A minibinder against a DUF1795 domain-containing protein

A leucine at the end of a short helix marked the site on the target, a DUF1795 domain-containing protein from a Candidatus Methanomethylophilaceae archaeon. All structures and binding changes described here were predicted, not measured.

Target sequence: MDAVVANGEVSIPCPEGFKELDQAKLDSLYLDENHDRVGISDEERHMIVCLFWHKANPLLSKLANAKDICTSTEKRMSRRMGGNGYALETFFERTICGQQGQGFRHTYDLQGIEYTSEIIIFKRDNVCYTLYTYARTENMEGCRPILDGIVDSMCFL

Starting 65-residue binder: MIKIKFSKKGLIALIKELIKEIENGESLFDLFKKNPKIRELFRNALKQNMKNDDVRFLYKIYFDE

Computed backbone of the complex, before any changes:
Amino acid sequence: MDAVVANGEVSIPCPEGFKELDQAKLDSLYLDENHDRVGISDEERHMIVCLFWHKANPLLSKLANAKDICTSTEKRMSRRMGGNGYALETFFERTICGQQGQGFRHTYDLQGIEYTSEIIIFKRDNVCYTLYTYARTENMEGCRPILDGIVDSMCFL
Amino acid sequence: MIKIKFSKKGLIALIKELIKEIENGESLFDLFKKNPKIRELFRNALKQNMKNDDVRFLYKIYFDE
């Protein structure tokens, strides 16, 4: 199975139907100016998996834990997507790349289409990773196993 | 409220003090709830050092409205 590599150390499987996103598409998907990211998408089924990261000074990294970052990210997303019917569904924890991930699931509308999205924060050493996934809500019964399968198969190299 | 100027060295010293204040398992958000004056002090220290990428990252997490 093909894979993309993030930060030289995270393997993200790229199953059939998915293609690596180019930089222009990545820039359109996230509101932050951080350019440390990779992503894959299935354009036919309208699915995305995108991983962002921030390498921090070791001292400063000790201050911000994944739960605080997750909470802050949800607040920012709520503000930015408020005009798109943003609704928080739940916060959750899950294992990702063998790490404890802190995440939230939410919905929003774009051009009359509802999307369900998850953001998951995890850290390794002094690197903070943010995973962003979405698919159309009406397709989640079929898409959720695929997205979860990708996340379950992510690993540090 | 005292307006304190923060150099990069002053910010580093404040960060080391904040790390000492954090109890096992406590987050920086929890510390800020217990001590709002420390929250404002940290906010001002970060604002004075925003050329640094790590400072901007922390500011975004804890203070970006």
């Amino acid at each position: 199975m093909d894979a993309v590599v993030a930060n030289g150390e995270v393997s993200i499987p790229c199953p059939e139907g998915f293609k690596e996103l180019d930089q222009a598409k990545l820039d359109s998907l996230y509101l932050d100016e951080n350019h440390d990211r990779v992503g894959i998408s299935d354009e036919e089924r309208h699915m995305i998996v995108c991983l962002f990261w921030h390498k921090a000074n070791p001292l400063l990294s000790k201050l911000a834990n994944a739960k605080d970052i997750c909470t802050s990210t949800e607040k920012r997303m709520s503000r930015r997507m408020g005009g798109n019917g943003y609704a928080l569904e739940t916060f959750f924890e899950r294992t990702i790349c063998g790490q404890q991930g802190q995440g939230f699931r939410h919905t929003y509308d774009l051009q009359g289409i509802e999307y369900t999205s998850e953001i998951i924060i995890f850290k390794r050493d002094n690197v903070c990773y943010t995973l962003y996934t979405y698919a159309r809500t009406e397709n989640m019964e079929g898409c959720r196993p695929i997205l979860d399968g990708i996340v379950d198969s992510m690993c540090f190299l | 409220m005292i307006k304190i100027k923060f150099s990069k060295k002053g910010l580093i010293a404040l960060i080391k003090e904040l790390i000492k204040e954090i109890e096992n398992g406590e987050s920086l958000f929890d510390l800020f709830k217990k001590n709002p004056k420390i929250r404002e002090l940290f906010r001002n220290a970060l604002k004075q050092n925003m050329k640094n990428d790590d400072v901007r990252f922390l500011y975004k997490i804890y203070f970006d409205e």

That leucine, target L63, lay among binder residues I15, I19, I22, L28 and F42. Nearby were the target's L59, L60 and acidic D68, while the binder's fourth helix reached from target H54 to R76.

The first variant was I19Q/S27H/D53S. Binder I19 had rested on target L59, K62 and L63, S27 had hydrogen-bonded to D68, and D53 had grazed H54. It ranked far worse than the start. No reliable complex emerged, though a polar glutamine plausibly suited the leucines poorly.

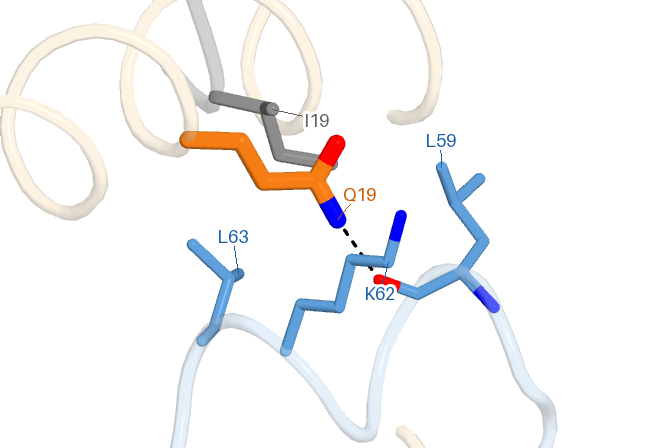
I19Q beside target L59, K62 and L63, with the old side chain gray, the new orange and the target's residues blue. Each close-up shows one of several predicted models, with close polar atoms joined by dashes; the description keeps to bonds found in a majority of the models.

I19Q/D54I repeated the glutamine and replaced an aspartate that hydrogen-bonded to target H54 and the N57 backbone. Computed binding went down. Q19 found the target's L59 backbone, but I54 kept only packing against A56 and L60, so the lost hydrogen bonds may have contributed.

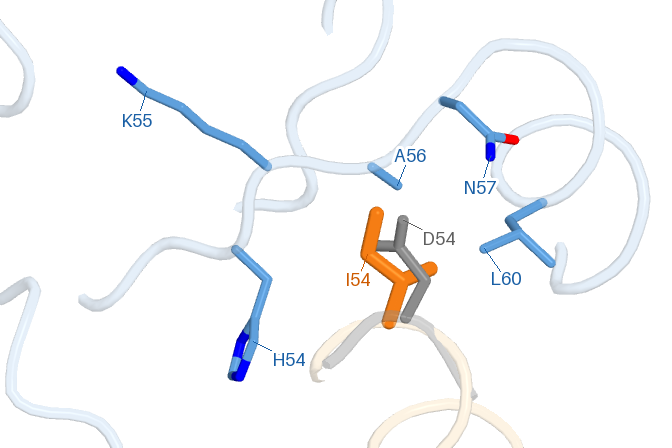
D54I with target H54, A56, N57 and L60.

D54E/L58N/Y62M/E65R altered the same aspartate, a leucine against target L60, a tyrosine bonded to target D68 and the L63 backbone, and a glutamate whose backbone bonded to target R79. The variant ranked far worse. It could not be placed with confidence, leaving the cause unresolved.

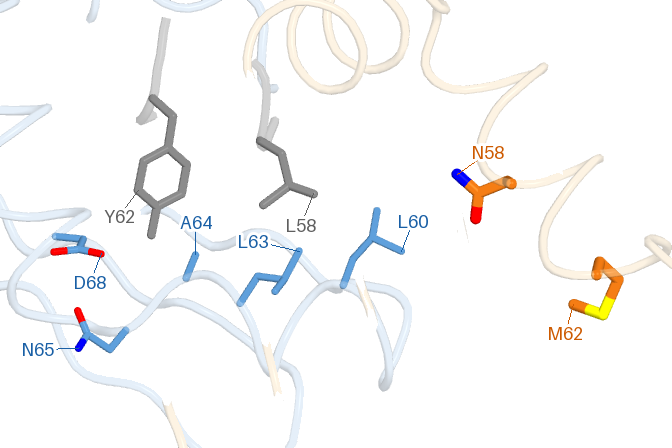
Y62M and L58N laid onto the earlier pose, near target L60, L63 and D68.

In K60M/Y62F, that tyrosine lost its hydroxyl, and a lysine lying against target R76 became methionine. Computed binding fell. M60 preserved the lysine's contacts and F62 met target L63 and A64, but binder positions 27, 28 and 62 all lost hydrogen bonds to target D68, a possible cause.

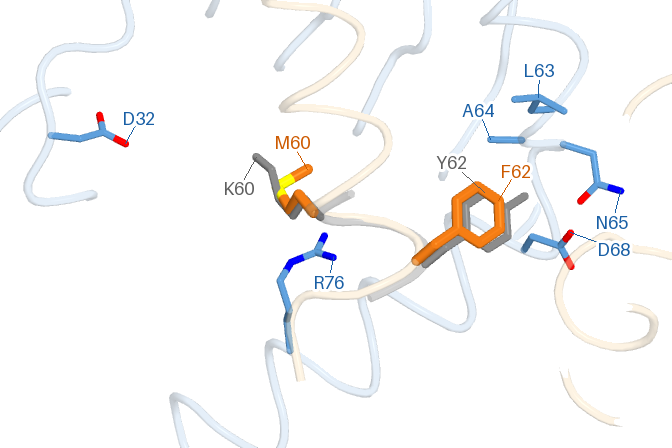
Y62F and K60M with target L63, A64, D68 and R76.

D53K/K60T changed the aspartate grazing target H54 and, again, the lysine beside R76. It ranked better and became the running best. T60 retained the old contacts, K53 hydrogen-bonded to the target's K55 backbone, and binder L58 and I61 reached target A64. Either gain could have helped.

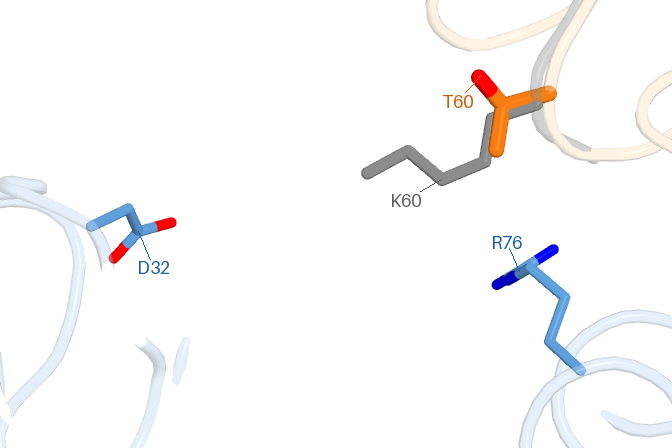
K60T near target D32 and R76.

On this background, I19L/L28I/L58F/Y62R replaced four residues that all touched target L63. Computed binding dropped steeply. There was no dependable pose to inspect, but the new shapes and charge may have spoiled the fit around that leucine.

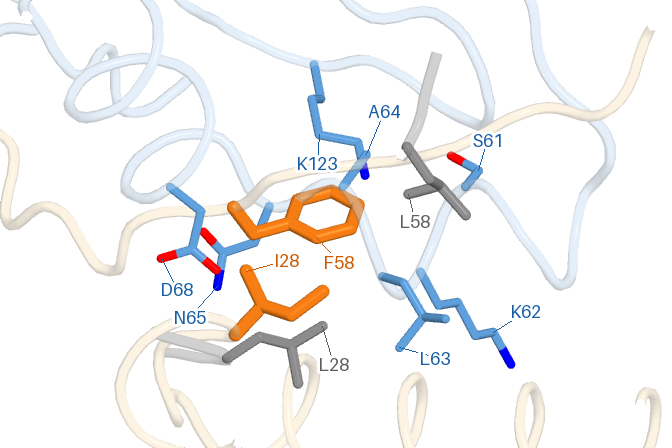
L58F and L28I laid onto the earlier pose, near target L63, A64 and D68.

I22M/V55L lengthened side chains that had touched target L63 and skimmed L60, respectively. The pair ranked worse. Both new residues packed against those leucines, but binder I12 left target L59, and L58 and I61 left A64, suggesting that the longer chains displaced their neighbors.

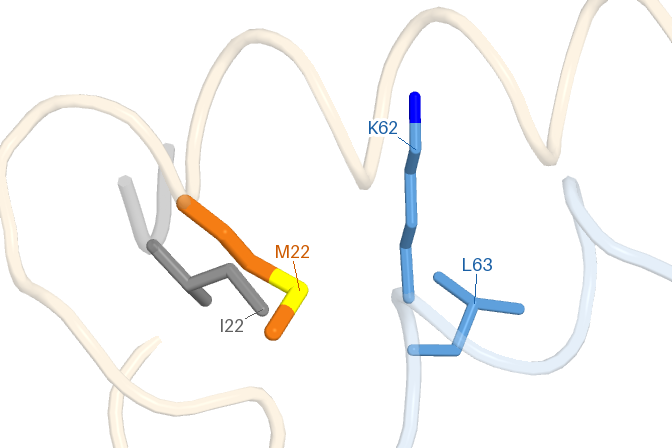
I22M beside target K62 and L63.

Next came A13E/F29M/F57W/T60R. Binder A13 had no steady partner, F29 touched target D68 and T71, F57 touched H54 and C128, and T60 lay against R76. Computed binding went up, and all four mutations were carried forward. The larger ring of W57 also covered target A56, A64 and I69, while M29 added a backbone hydrogen bond to D68. Binder R60 and R56 formed salt bridges with target D32 and E33. Together, these gains probably outweighed placing R60 near the positive target R76.

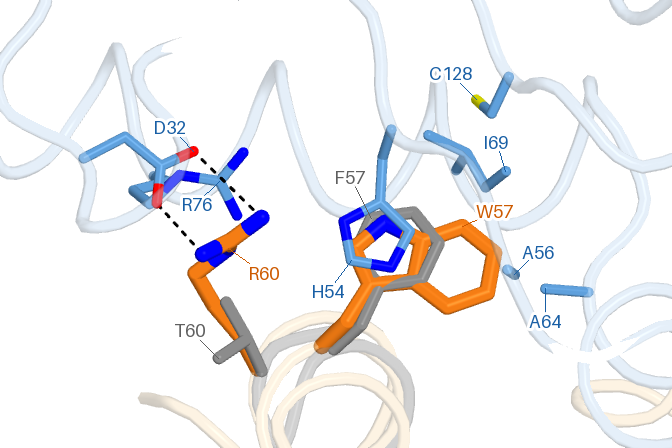
F57W and T60R among target D32, H54, I69, R76 and C128.

K16R/L18W enlarged a lysine resting on target L59 and a leucine just reaching L63. This variant ranked worse. W18 settled against target L63, but R16 drew back from L59 and binder I15 lost L60, apparently a poor exchange.

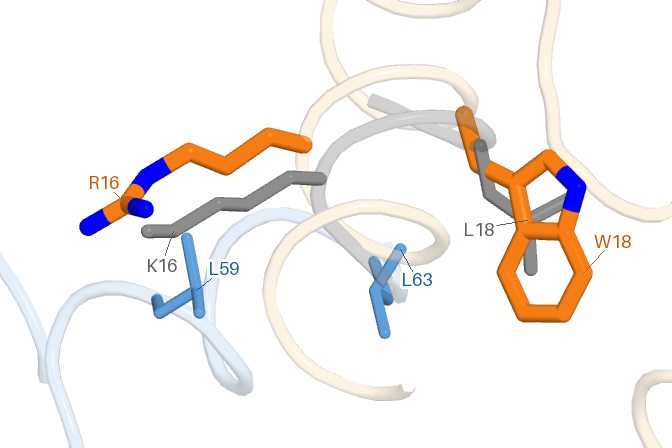
K16R and L18W beside target L59 and L63.

I19S/D54F/W57E/R60D changed the isoleucine on the target's leucines, the hydrogen-bonding aspartate, the broadly packed tryptophan and the arginine paired with target D32. Computed binding declined. E57 hydrogen-bonded to target H54, but the ring's packing, the aspartate's bonds and the D32 bridge were gone, and S19 made little contact. Several losses probably added up.

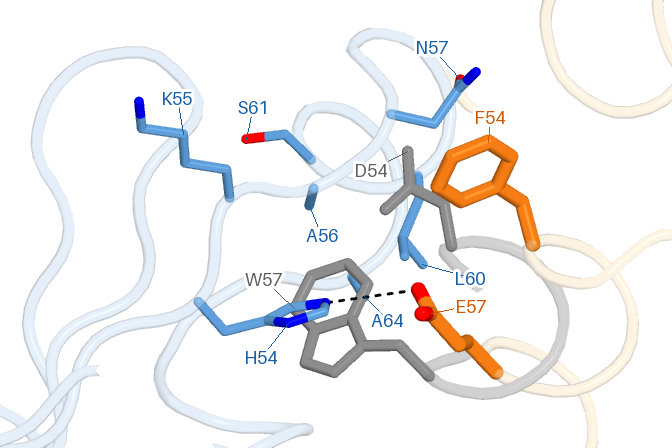
W57E and D54F with target H54, A56, N57 and L60.

S27D/D54S swapped the serine bonded to target D68 with the aspartate bonded to H54 and N57. The result ranked worse. S54 kept the bond to the target's N57 backbone but lost H54. D27 put a negative charge beside target D68, and repulsion may explain why binder M29 also let go of that residue.

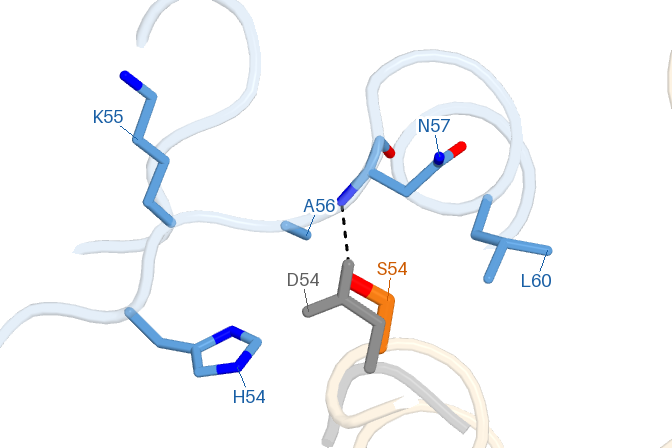
D54S near target H54, N57 and L60.

L28T/D54T/I61F/E65L combined another mutation of the aspartate with changes to residues contacting target L63, I69 and R79, respectively. Computed binding went down sharply. T28 traded packing on target L63 for a hydrogen bond to its backbone, T54 lost the N57 bond, and L65 scarcely reached R79, while F61 stayed on I69. These modest shifts did not readily explain so large a drop.

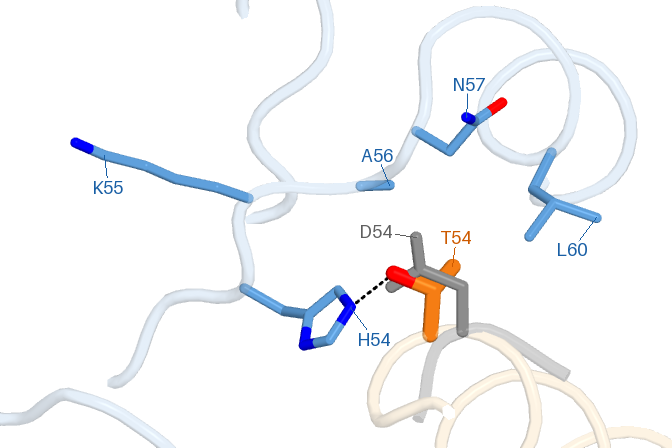
D54T beside target H54, A56, N57 and L60.

D54A/Y62N replaced two hydrogen-bonding side chains of the fourth helix, one facing target H54 and N57, the other L63 and D68. It ranked far worse. No trustworthy pose was found, perhaps because the helix had been loosened at two points at once.

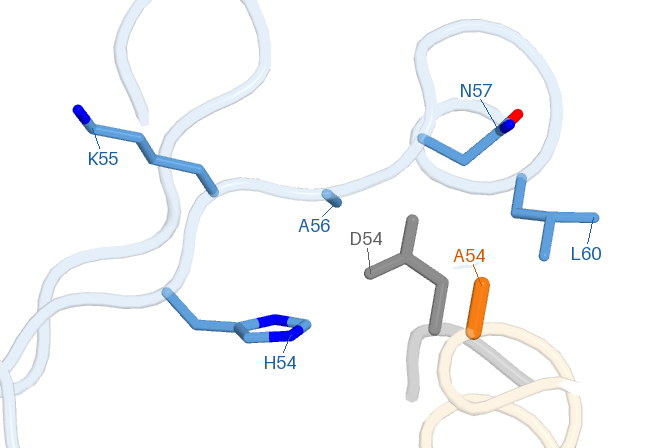
D54A with target H54, A56 and N57.

In E13A/I22L/S27G/K53S, the outgoing glutamate had no steady partner, I22 touched target L63, S27 bonded to D68, and K53 by then only brushed H54 and K55. The ranking was essentially unchanged, and the running best stayed. The new residues made faint contacts at most, and the salt bridges to target D32, E33 and R79 lapsed, suggesting that none of the lost interactions was essential.

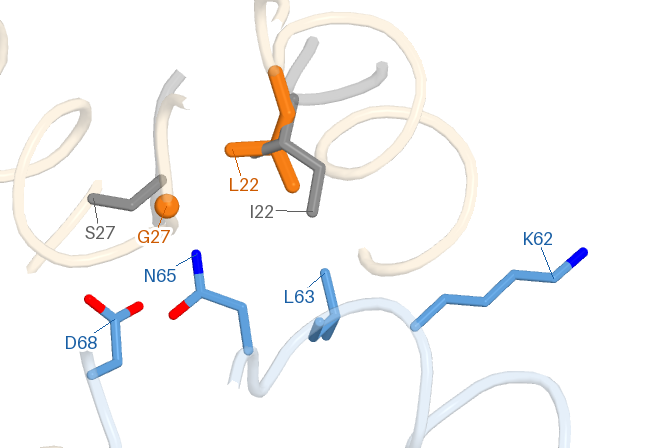
S27G and I22L near target K62, L63, N65 and D68.

I12V/L58Q altered a marginal contact with target L59 and a leucine set against L60 and L63. Computed binding decreased. V12 remained marginal, Q58 kept only target L60, and the bridges to D32 and E33 disappeared. Since the previous variant had tolerated losing those bridges, a polar amide among leucines was the likelier cause.

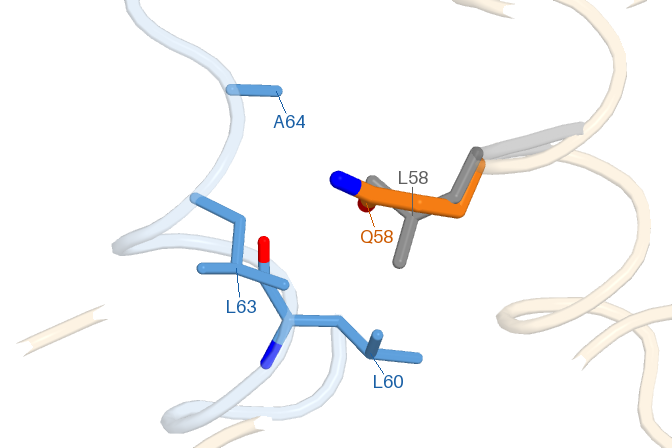
L58Q among target L60, L63 and A64.

I22Y/L28M/D54E changed two residues touching target L63 and extended the acid facing H54 by one carbon. It ranked worse. M28 and E54 kept the hydrogen bonds, but Y22 hardly met target L63 and binder W57 lost I69, so poorer packing may have been responsible.

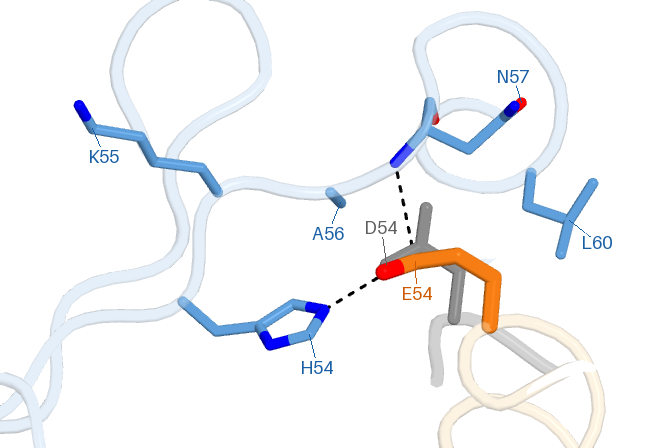
D54E beside target H54, A56 and N57.

I15V/S27G/Y62F trimmed an isoleucine lying on target L59, L60 and L63 and removed the two hydroxyls bonded to D68. Computed binding rose, making this the running best. V15 still reached all three leucines, G27 made only light contact, and F62 lay against target A64 and D68. Unlike in K60M/Y62F, the binder's backbone stayed bonded to target D68, which may have made the hydroxyls dispensable. The contacts did not explain the gain itself.

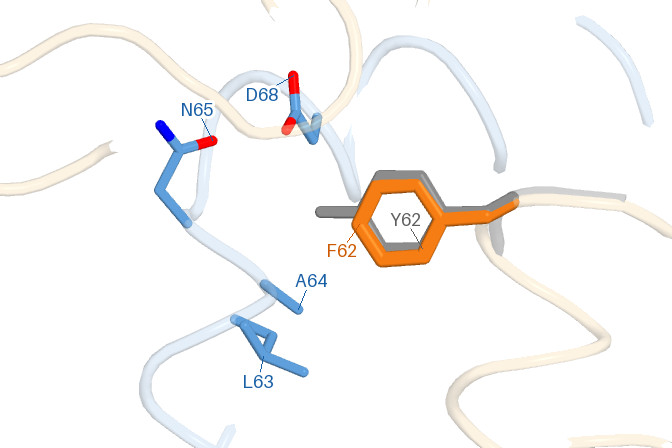
Y62F with target L63, A64, N65 and D68.

V15D/K53H/R60E replaced that valine, a lysine bonded to the target's K55 backbone and the arginine bridging to D32. The variant ranked far worse. H53 leaned on target H54, E60 lost the bridge, and D15 had no steady contact, while binder K16 and I19 came away from target L59. The cost of burying a charge among leucines probably loosened the first helix.

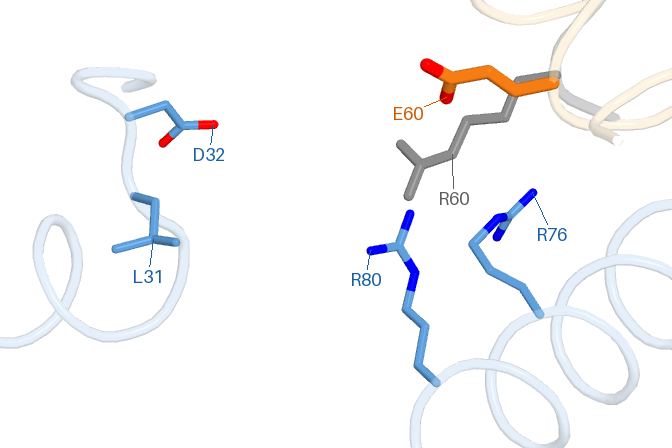
R60E near target D32 and R76.

I12F/V15D/I22L/F62Y changed three residues on the target's leucine patch and restored the hydroxyl on the ring beside D68. Computed binding went down. Y62 regained its hydrogen bonds, and F12 and L22 touched target L60 and L63. Yet D15 again found no partner, and binder K16 and I19 again lost target L59, pointing to the aspartate as the likely liability.

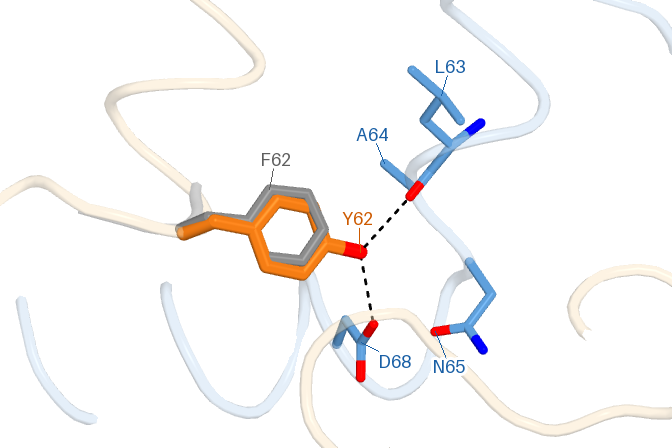
F62Y beside target L63, A64, N65 and D68.

The best design overall therefore carried A13E/I15V/S27G/F29M/D53K/F57W/K60R/Y62F. It ranked far better than the start, with a confidently predicted interface.

Final sequence: MIKIKFSKKGLIELVKELIKEIENGEGLMDLFKKNPKIRELFRNALKQNMKNKDVRWLYRIFFDE

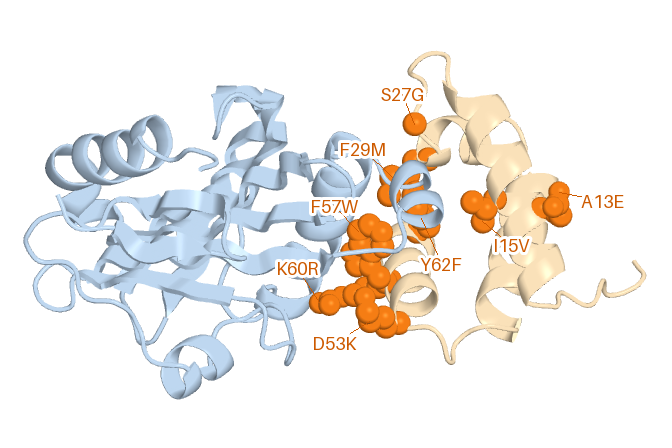
The final complex, with the target pale blue, the binder pale orange and side chains differing from the start as orange spheres.

The predictions favored a binder that enclosed target L59, L60 and L63 in nonpolar side chains: aliphatic residues at 15, 19, 22, 28 and 58, supported by F42. Along the fourth helix they favored aspartate at 54 to bond with target H54 and N57, tryptophan at 57 to span H54, I69 and C128, isoleucine at 61 and an aromatic ring at 62. The binder's backbone at 28 and 29 held target D68, while its basic residues at 53 and 60 added polar contacts that seemed less essential.

They disfavored polar or charged side chains at binder positions 15, 19 and 58, acids facing target D68 or D32, extra bulk around the leucines, and every variant that replaced binder D54. Because no mutation was tried alone, each of these preferences remained an inference from combinations.